User: The surface in question is a mostly oily patch on a DUF1580 domain-containing protein from Planctomycetia: the end of a helix, the loop after it, and neighboring strands, with lysines and acids around the greasy parts. A 94-residue minibinder covers it. These are the sequences.
Target: MVANPSTPNRNDSEPDPLRLLTEDVIPLKDVPAELPNRVDVSSVWRWAMRGVGGIRLETVKVGGKKLTSRQAVTRFIRATSRN
Starting binder: QQYNIKSPEELKRLMIEVGKEAKRELKELLGEEGYKPKKPLPEYELPKYSLLKKFLIVYEAFKENPDNISEEDFVNASMALNVYARKKEYLENQ

A model of the two together, with the target as the first chain:
Amino acid sequence: MVANPSTPNRNDSEPDPLRLLTEDVIPLKDVPAELPNRVDVSSVWRWAMRGVGGIRLETVKVGGKKLTSRQAVTRFIRATSRN
Amino acid sequence: QQYNIKSPEELKRLMIEVGKEAKRELKELLGEEGYKPKKPLPEYELPKYSLLKKFLIVYEAFKENPDNISEEDFVNASMALNVYARKKEYLENQ
């Protein structure tokens, strides 16, 4: 199942700051408000720092803060929901 | 792309200058100061509103530690400035 010749495997979990910065950027603290279920901010931080099932929430660091994007949150939810 | 930022000092100056201008533009777009009026923006102003809001999220994050700029912060904030400048130019040239 090596179906991705244009995107090496090591890039799937690596954040891409340019991608995130061109998407709908939001601070991690605002992610719970974007979700239909009740989610603690601490869970969002764990998604960014440790991930779930080897999948991390993509983030970009600016001014010592981690930011993400609405699109990155959607990608994370979809990827972790398959498990 | 529009900014060739060579130092953390230049980055800090530009982030402050551009961020303050973006704040002013957002306030003008929404009306008076503060969280004034919930009247819907005209549809043609929504792209500018969205651009300003997204950039200001980055600006506010940067502003919390303006004097302690890591290499990662430098690269990311510089990219954010250039993304903002490019999109703003696009909107202004339509």
How does the binder hold on?

Advisor: With its second and third helices. On helix 2, binder I57, V58 and A61 lie against target V25, P27, V62 and L67, while binder K54 and E64 pair with target D24 and K65, each with its opposite charge. On helix 3, binder D73 and N76 hydrogen-bond to the backbone of the target's G63, G64 and K61, and binder M79, A80 and V83 cover P17, L18, L21 and T22. Everything here, structures and binding effects alike, is computed from models; nothing has been measured.

User: Take E72L first, on helix 3. What does that edit do?

Advisor: Predicted affinity falls. Binder E72 rests on target K61, and L72 makes no lasting contact with the target. A likely reason is charge: glutamate is negative and suits a lysine, whereas leucine offers it nothing. The starting design remains the current lead.

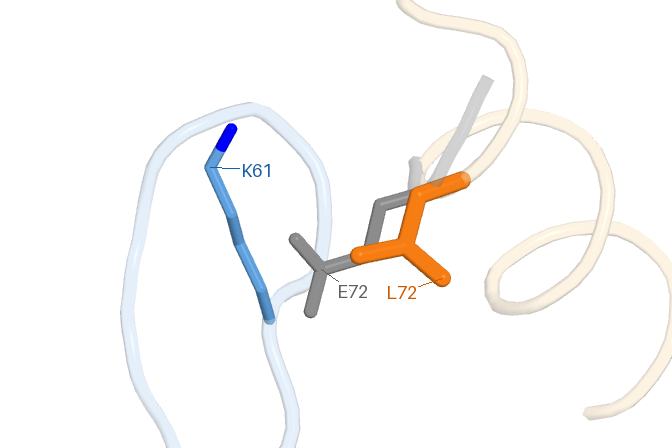
E72L, with the old side chain in gray, the new one in orange and target K61 in blue. The close-ups each come from a single predicted structure, whose polar contacts are dashed; the text counts only contacts that most of the models share.

User: Next is a triple mutant on helix 3: E72P, D73A and V83R.

Advisor: It is much less likely to bind, by the model, and is dropped. In the lead, E72 touches target K61, D73 touches V62 and G63 and hydrogen-bonds to the backbone of G63 and G64, and V83 touches T22. The model gives no trustworthy placement for the mutant, so its new contacts can't be read. Alanine cannot make D73's side-chain hydrogen bonds, which may contribute, but the three edits can't be separated.

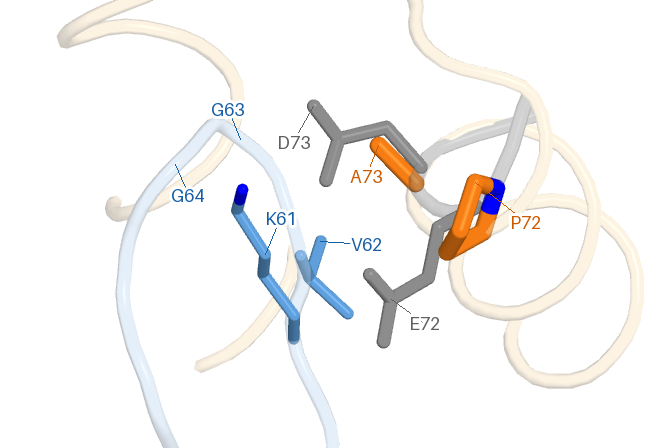
E72P and D73A, laid onto the earlier design's pose, near target K61, V62, G63 and G64.

User: And A61V, a single edit on helix 2?

Advisor: A steep drop in predicted affinity, so the lead stays. Binder A61 sits against target V62, K65 and L67. Valine is just as oily but larger, and the model no longer places the binder reliably. The inference is that there is little spare room at this position.

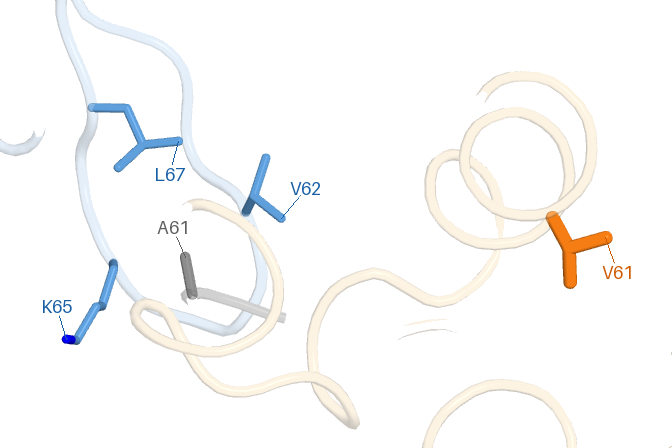
A61V, laid onto the earlier design's pose, near target V62, K65 and L67.

User: Now P8K on helix 1 together with V83I on helix 3.

Advisor: Predicted affinity rises, and both edits carry forward. Position 8 has no steady target contact before or after. Position 83 changes more: V83 touches only target T22, while I83 also reaches L18 and L21. The larger oily side chain probably helps, though the pair was not split. The gain comes even as binder N65 loses its hydrogen bond to the backbone of G63.

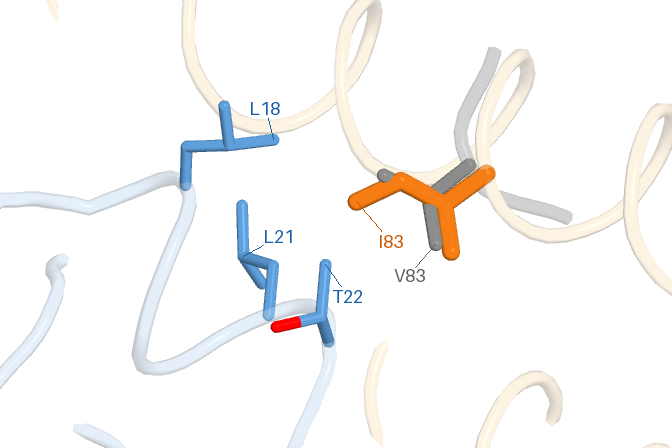
V83I, near target L18, L21 and T22.

User: On that new lead, what about E64W, D73N and K87R together?

Advisor: This mutant is far less likely to bind, by the model, and is set aside. E64 lies on target K65, D73 contacts V62 and G63 with a hydrogen bond to the G63 backbone, and K87 only grazes T22. No dependable pose comes back. Two negative charges are lost near a lysine-bearing stretch of the target, which may matter, but no single edit can be blamed.

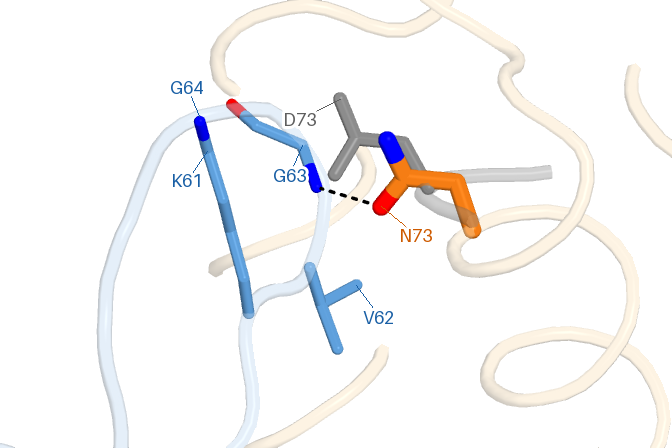
D73N, near target K61, V62, G63 and G64.

User: F62L on helix 2 with N76I on helix 3?

Advisor: Predicted affinity falls sharply, and the lead is unchanged. Binder F62 touches target V62. N76 touches P17 and V60 and hydrogen-bonds to the backbone of K61, something an isoleucine side chain cannot do. That loss is a plausible cause, but the mutant's pose is unreliable and F62L changes at the same time.

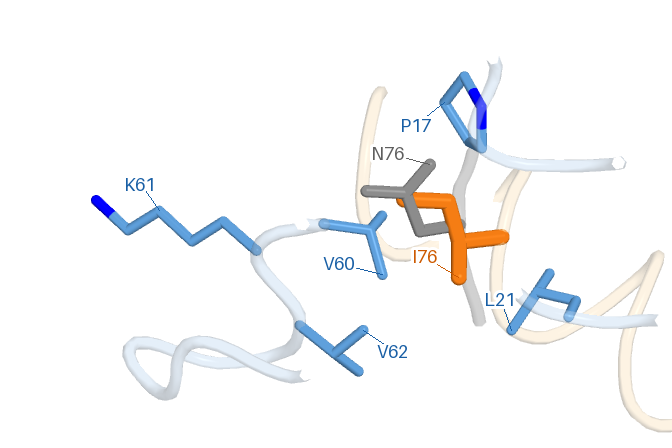
N76I, near target P17, L21, V60, K61 and V62.

User: Suppose F62L comes with I83V instead.

Advisor: Again the predicted loss is large, and neither edit is kept. L62 still touches target V62, as F62 does. V83 shrinks back to T22 alone, giving up L18 and L21. Elsewhere, I57 loses I26 and A61 loses L67, while N65 regains its hydrogen bond to the G63 backbone. Less oily coverage is the likeliest reading, with the two edits' shares unknown.

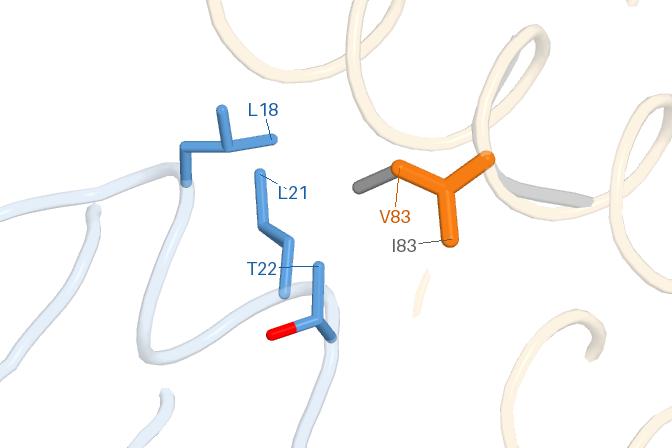
I83V, near target L18, L21 and T22.

User: K54S, alone, on helix 2?

Advisor: The model favors it: predicted affinity rises, and S54 joins the lead. K54 has a salt bridge with target D24. S54 gives that up, touches V25 and hydrogen-bonds to its backbone. A short polar side chain seems to suit this spot better than a long charged one. N65 also regains its bond to the G63 backbone, while F62 loses its contact with V62.

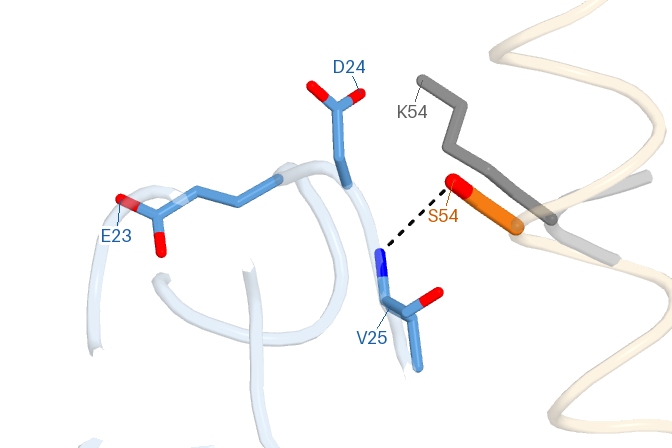
K54S, near target E23, D24 and V25.

User: K63A, also on helix 2?

Advisor: Predicted affinity barely moves, and the edit is not carried forward. Neither K63 nor A63 has a steady contact with the target, which fits a neutral result.

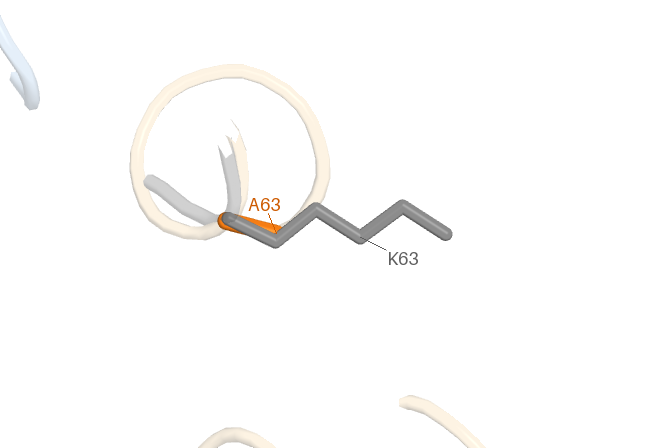
K63A, with no target residue close enough to be drawn.

User: What of S54N with V58A?

Advisor: The mutant is less likely to bind, by the model, so S54 and V58 stay. N54 keeps the contact and hydrogen bond at target V25 and adds one to the backbone of E23. A58, however, only brushes V62 and L67, where V58 sits firmly on V62. Binder K53 also gains a salt bridge with D24, yet the prediction still worsens. Lost oily bulk at 58 is a reasonable suspect, not a proven one.

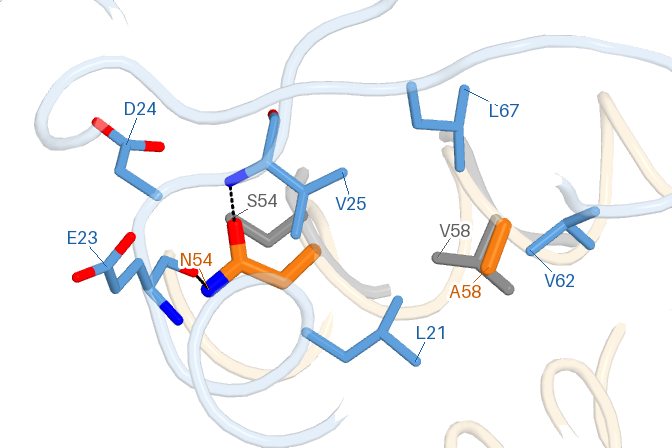
S54N and V58A, near target L21, E23, D24, V25, V62 and L67.

User: Then K53L, E72D and I83M, all at once.

Advisor: Predicted affinity drops heavily, and the lead holds. K53 has a like charge nearby, target R70, and L53 removes that clash without making a steady contact. D72 no longer reaches target K61, perhaps because aspartate is shorter than glutamate. M83 keeps L18 and T22 but loses L21. Which edit costs most is unresolved.

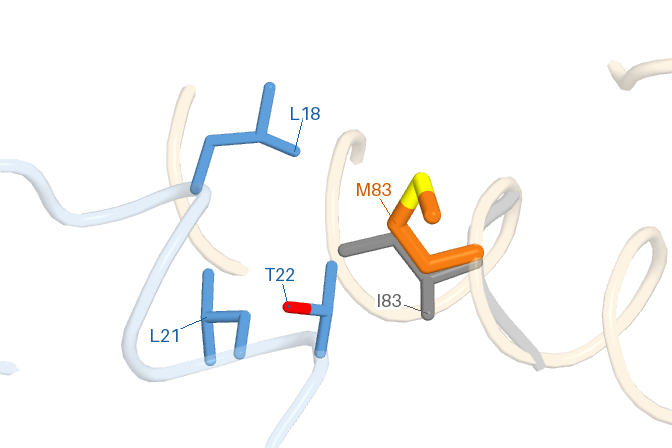
I83M, near target L18, L21 and T22.

User: D73H, N76K and K87E, on helix 3?

Advisor: Far less likely to bind, by the model, and discarded. The binder settles in a different pose. H73 and E87 have no steady target contact, so the hydrogen bonds of D73 to the G63 backbone and K87 to the T22 backbone are gone. K76 now touches L21 and bonds to its backbone, instead of V60 and the backbone of K61. With the whole pose moved, the edits can't be judged one by one.

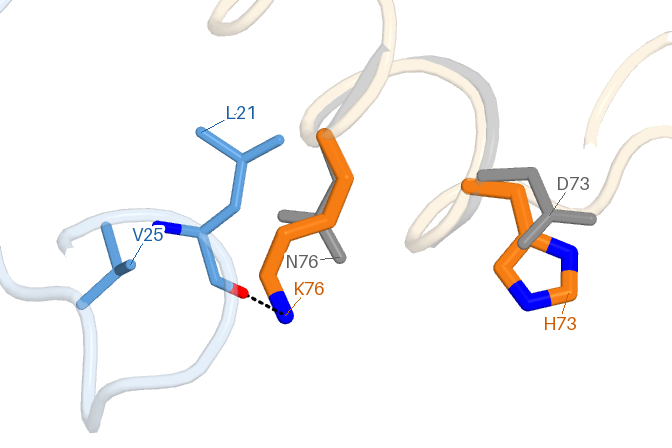
N76K and D73H, with the old binder laid onto the new pose, near target L21 and V25.

User: V58I, A61Q and D73N?

Advisor: A large predicted loss; none is kept. I58 actually gains target V25 while holding V62. Q61 keeps K65 and L67 and hydrogen-bonds to the backbone of V62 and K65, but its contact with V62's side is no longer listed. N73 bonds to the V62 backbone rather than G63's. Contacts also vanish between S54 and V25, E64 and K65, and E72 and K61. Q61 is bulkier than alanine, which may push things apart, but the trio hides its separate effects.

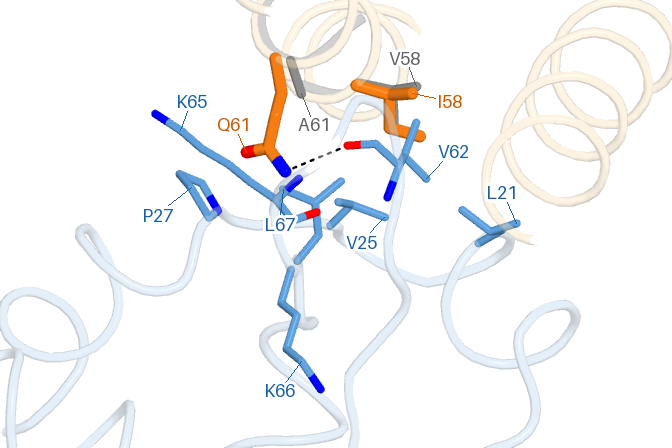
A61Q and V58I, near target L21, V25, P27, V62, K65, K66 and L67.

User: S54M, E72D and N76I?

Advisor: Predicted affinity falls, though less drastically, and the lead stands. M54 touches target L21 and V25 but loses the hydrogen bond to V25's backbone. D72 loses K61. I76 touches P17 and V60 but gives up its bond to the K61 backbone. V58 also comes off V62. Swapping polar side chains for oily ones at 54 and 76 probably costs hydrogen bonds that the added contacts don't repay.

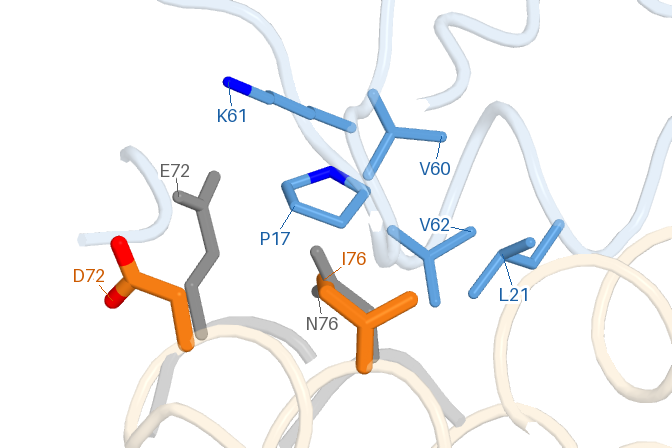
N76I and E72D, near target P17, L21, V60, K61 and V62.

User: V58N, N65K and E72P?

Advisor: Much less likely to bind, by the model, and rejected. V58 covers target V62, N65 bonds to the G63 backbone, and E72 touches K61. The modelled placement of the mutant is too uncertain to show what replaces them. Polar asparagine is a poor match for oily V62, one possible factor among three.

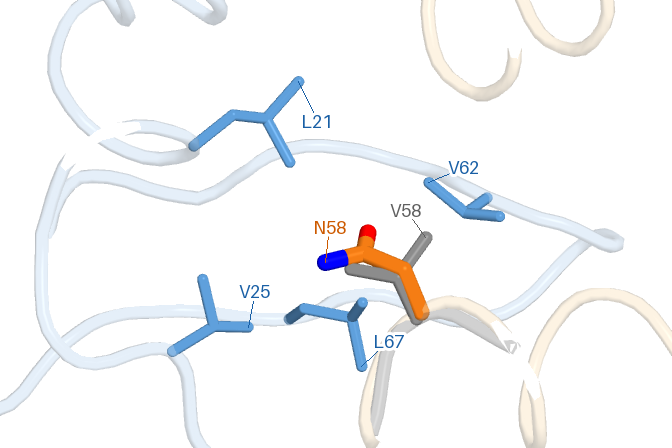
V58N, laid onto the earlier design's pose, near target L21, V25, V62 and L67.

User: I57P, V58F and F62V, all on helix 2?

Advisor: The prediction worsens, and the lead is kept. F58 reaches far more of the target than V58 does: L21, V25, V60, V62 and L67. But P57 keeps only P27 and L67, losing V25 and I26, and V62 of the binder, like F62, merely skims the target's own V62. S54 loses its hydrogen bond to the V25 backbone, and A61 and E72 lose contacts too. Proline fits poorly inside a helix, a possible reason that more contact at 58 doesn't pay.

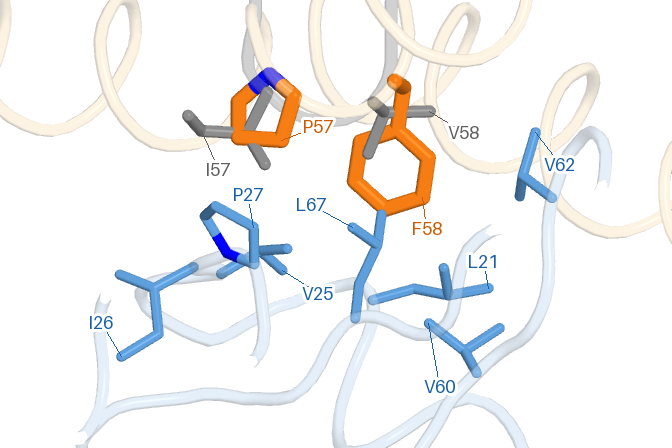
V58F and I57P, near target L21, V25, I26, P27, V60, V62 and L67.

User: V58L with E64Q?

Advisor: Predicted affinity falls a long way, and both edits are dropped. L58 spreads over target L21, V25, V62 and L67, while Q64 trades a salt bridge with K65 for a hydrogen bond. S54 loses its contact with V25, and A61 loses V62. Losing the negative charge opposite K65 may hurt, but the contacts don't settle how much each edit contributes.

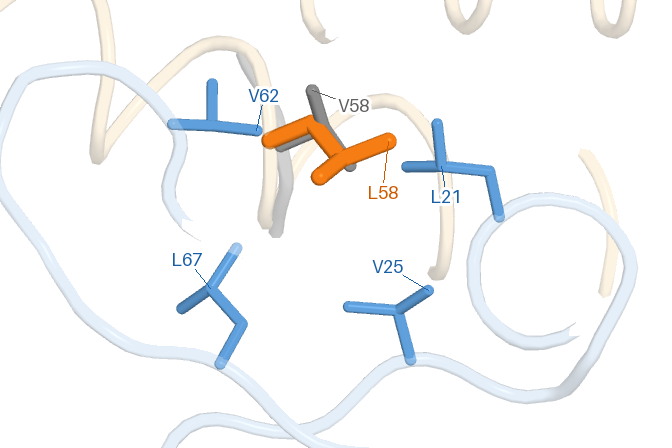
V58L, near target L21, V25, V62 and L67.

User: A61H by itself?

Advisor: It is far less likely to bind, by the model, so A61 stays. H61 touches target P27, K65 and L67 but loses V62. As this edit stands alone, the drop is its own, and histidine's greater size and polarity are the probable trouble.

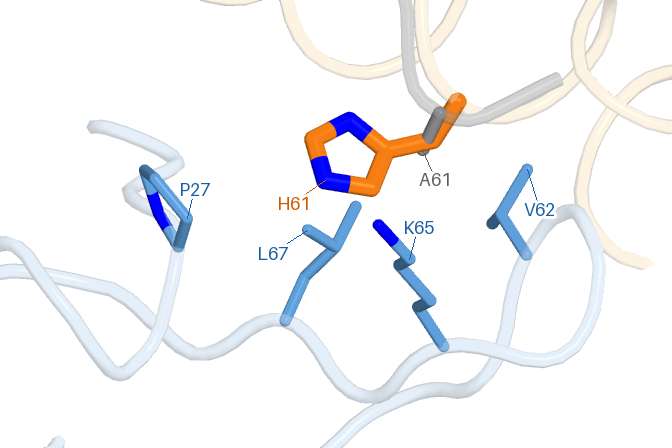
A61H, near target P27, V62, K65 and L67.

User: And E45L, I57T and R86E?

Advisor: Predicted affinity rises, and all three edits enter the lead. Positions 45 and 86 have no steady target contact before or after. T57 keeps every contact of I57, with target V25, I26, P27 and L67, and adds a hydrogen bond to the V25 backbone. That is the likeliest source of the gain, though the trio was not split. S54 also gains a bond to the E23 backbone while losing its packing on V25, and V58 now touches V25.

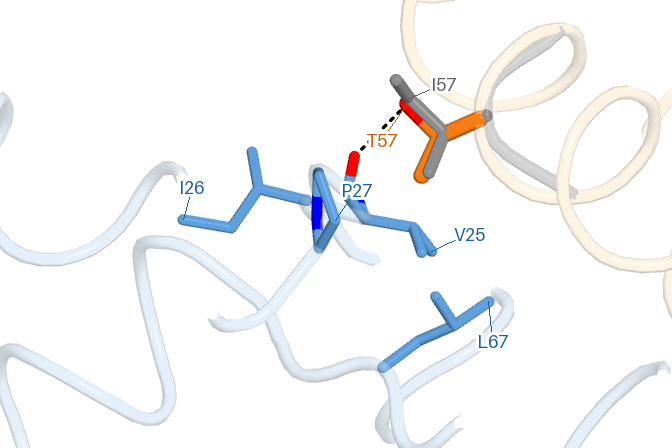
I57T, near target V25, I26, P27 and L67.

User: So which design ends up best?

Advisor: This last one, carrying P8K, E45L, K54S, I57T, V83I and R86E. It is predicted to bind far better than the starting design, with a confidently modelled interface.
Final binder: QQYNIKSKEELKRLMIEVGKEAKRELKELLGEEGYKPKKPLPEYLLPKYSLLKSFLTVYEAFKENPDNISEEDFVNASMALNIYAEKKEYLENQ

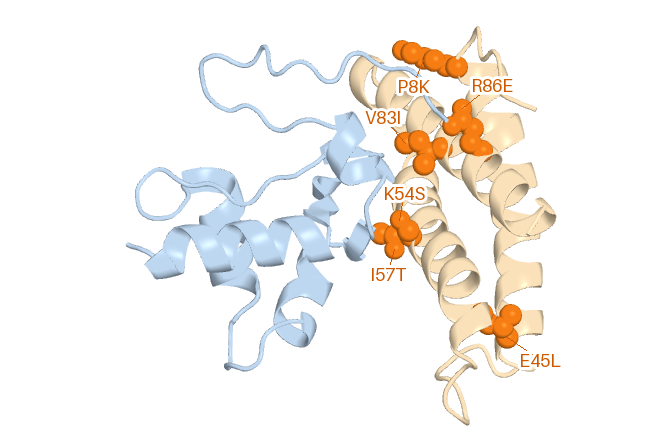
The whole final complex, target in pale blue and binder in pale orange, with the side chains that differ from the start as orange spheres.

User: What does this target want from a binder, then?

Advisor: The predictions favor a small residue at 61: alanine fits against target V62, K65 and L67, and valine or histidine alone each brings a large loss. At 54 they favor a small polar side chain that bonds to the V25 backbone; serine alone beats lysine, even at the cost of the salt bridge with D24. At 57, threonine looks good because it covers the oily strand and also bonds to its backbone, though it was tried only in company.

Position 58 wants a modest oily side chain, it seems. Alanine, asparagine, isoleucine, leucine and phenylalanine all appear in losing mutants, always with other edits, so extra contact there is no guarantee of a gain. At 83, isoleucine is favored over valine, arginine and methionine, with the same caution.

Along the polar edge, keep glutamate at 72 facing K61; leucine alone is worse. Keeping E64 opposite K65, D73 at the G63 backbone, N76 at the K61 backbone and K87 at the T22 backbone is also sensible, since every mutant that changes them does worse, though never through a single edit. What to avoid is bulk at 61, proline at 57 or 72, and trading a side chain that bonds to the target's backbone for one that can only make oily contact.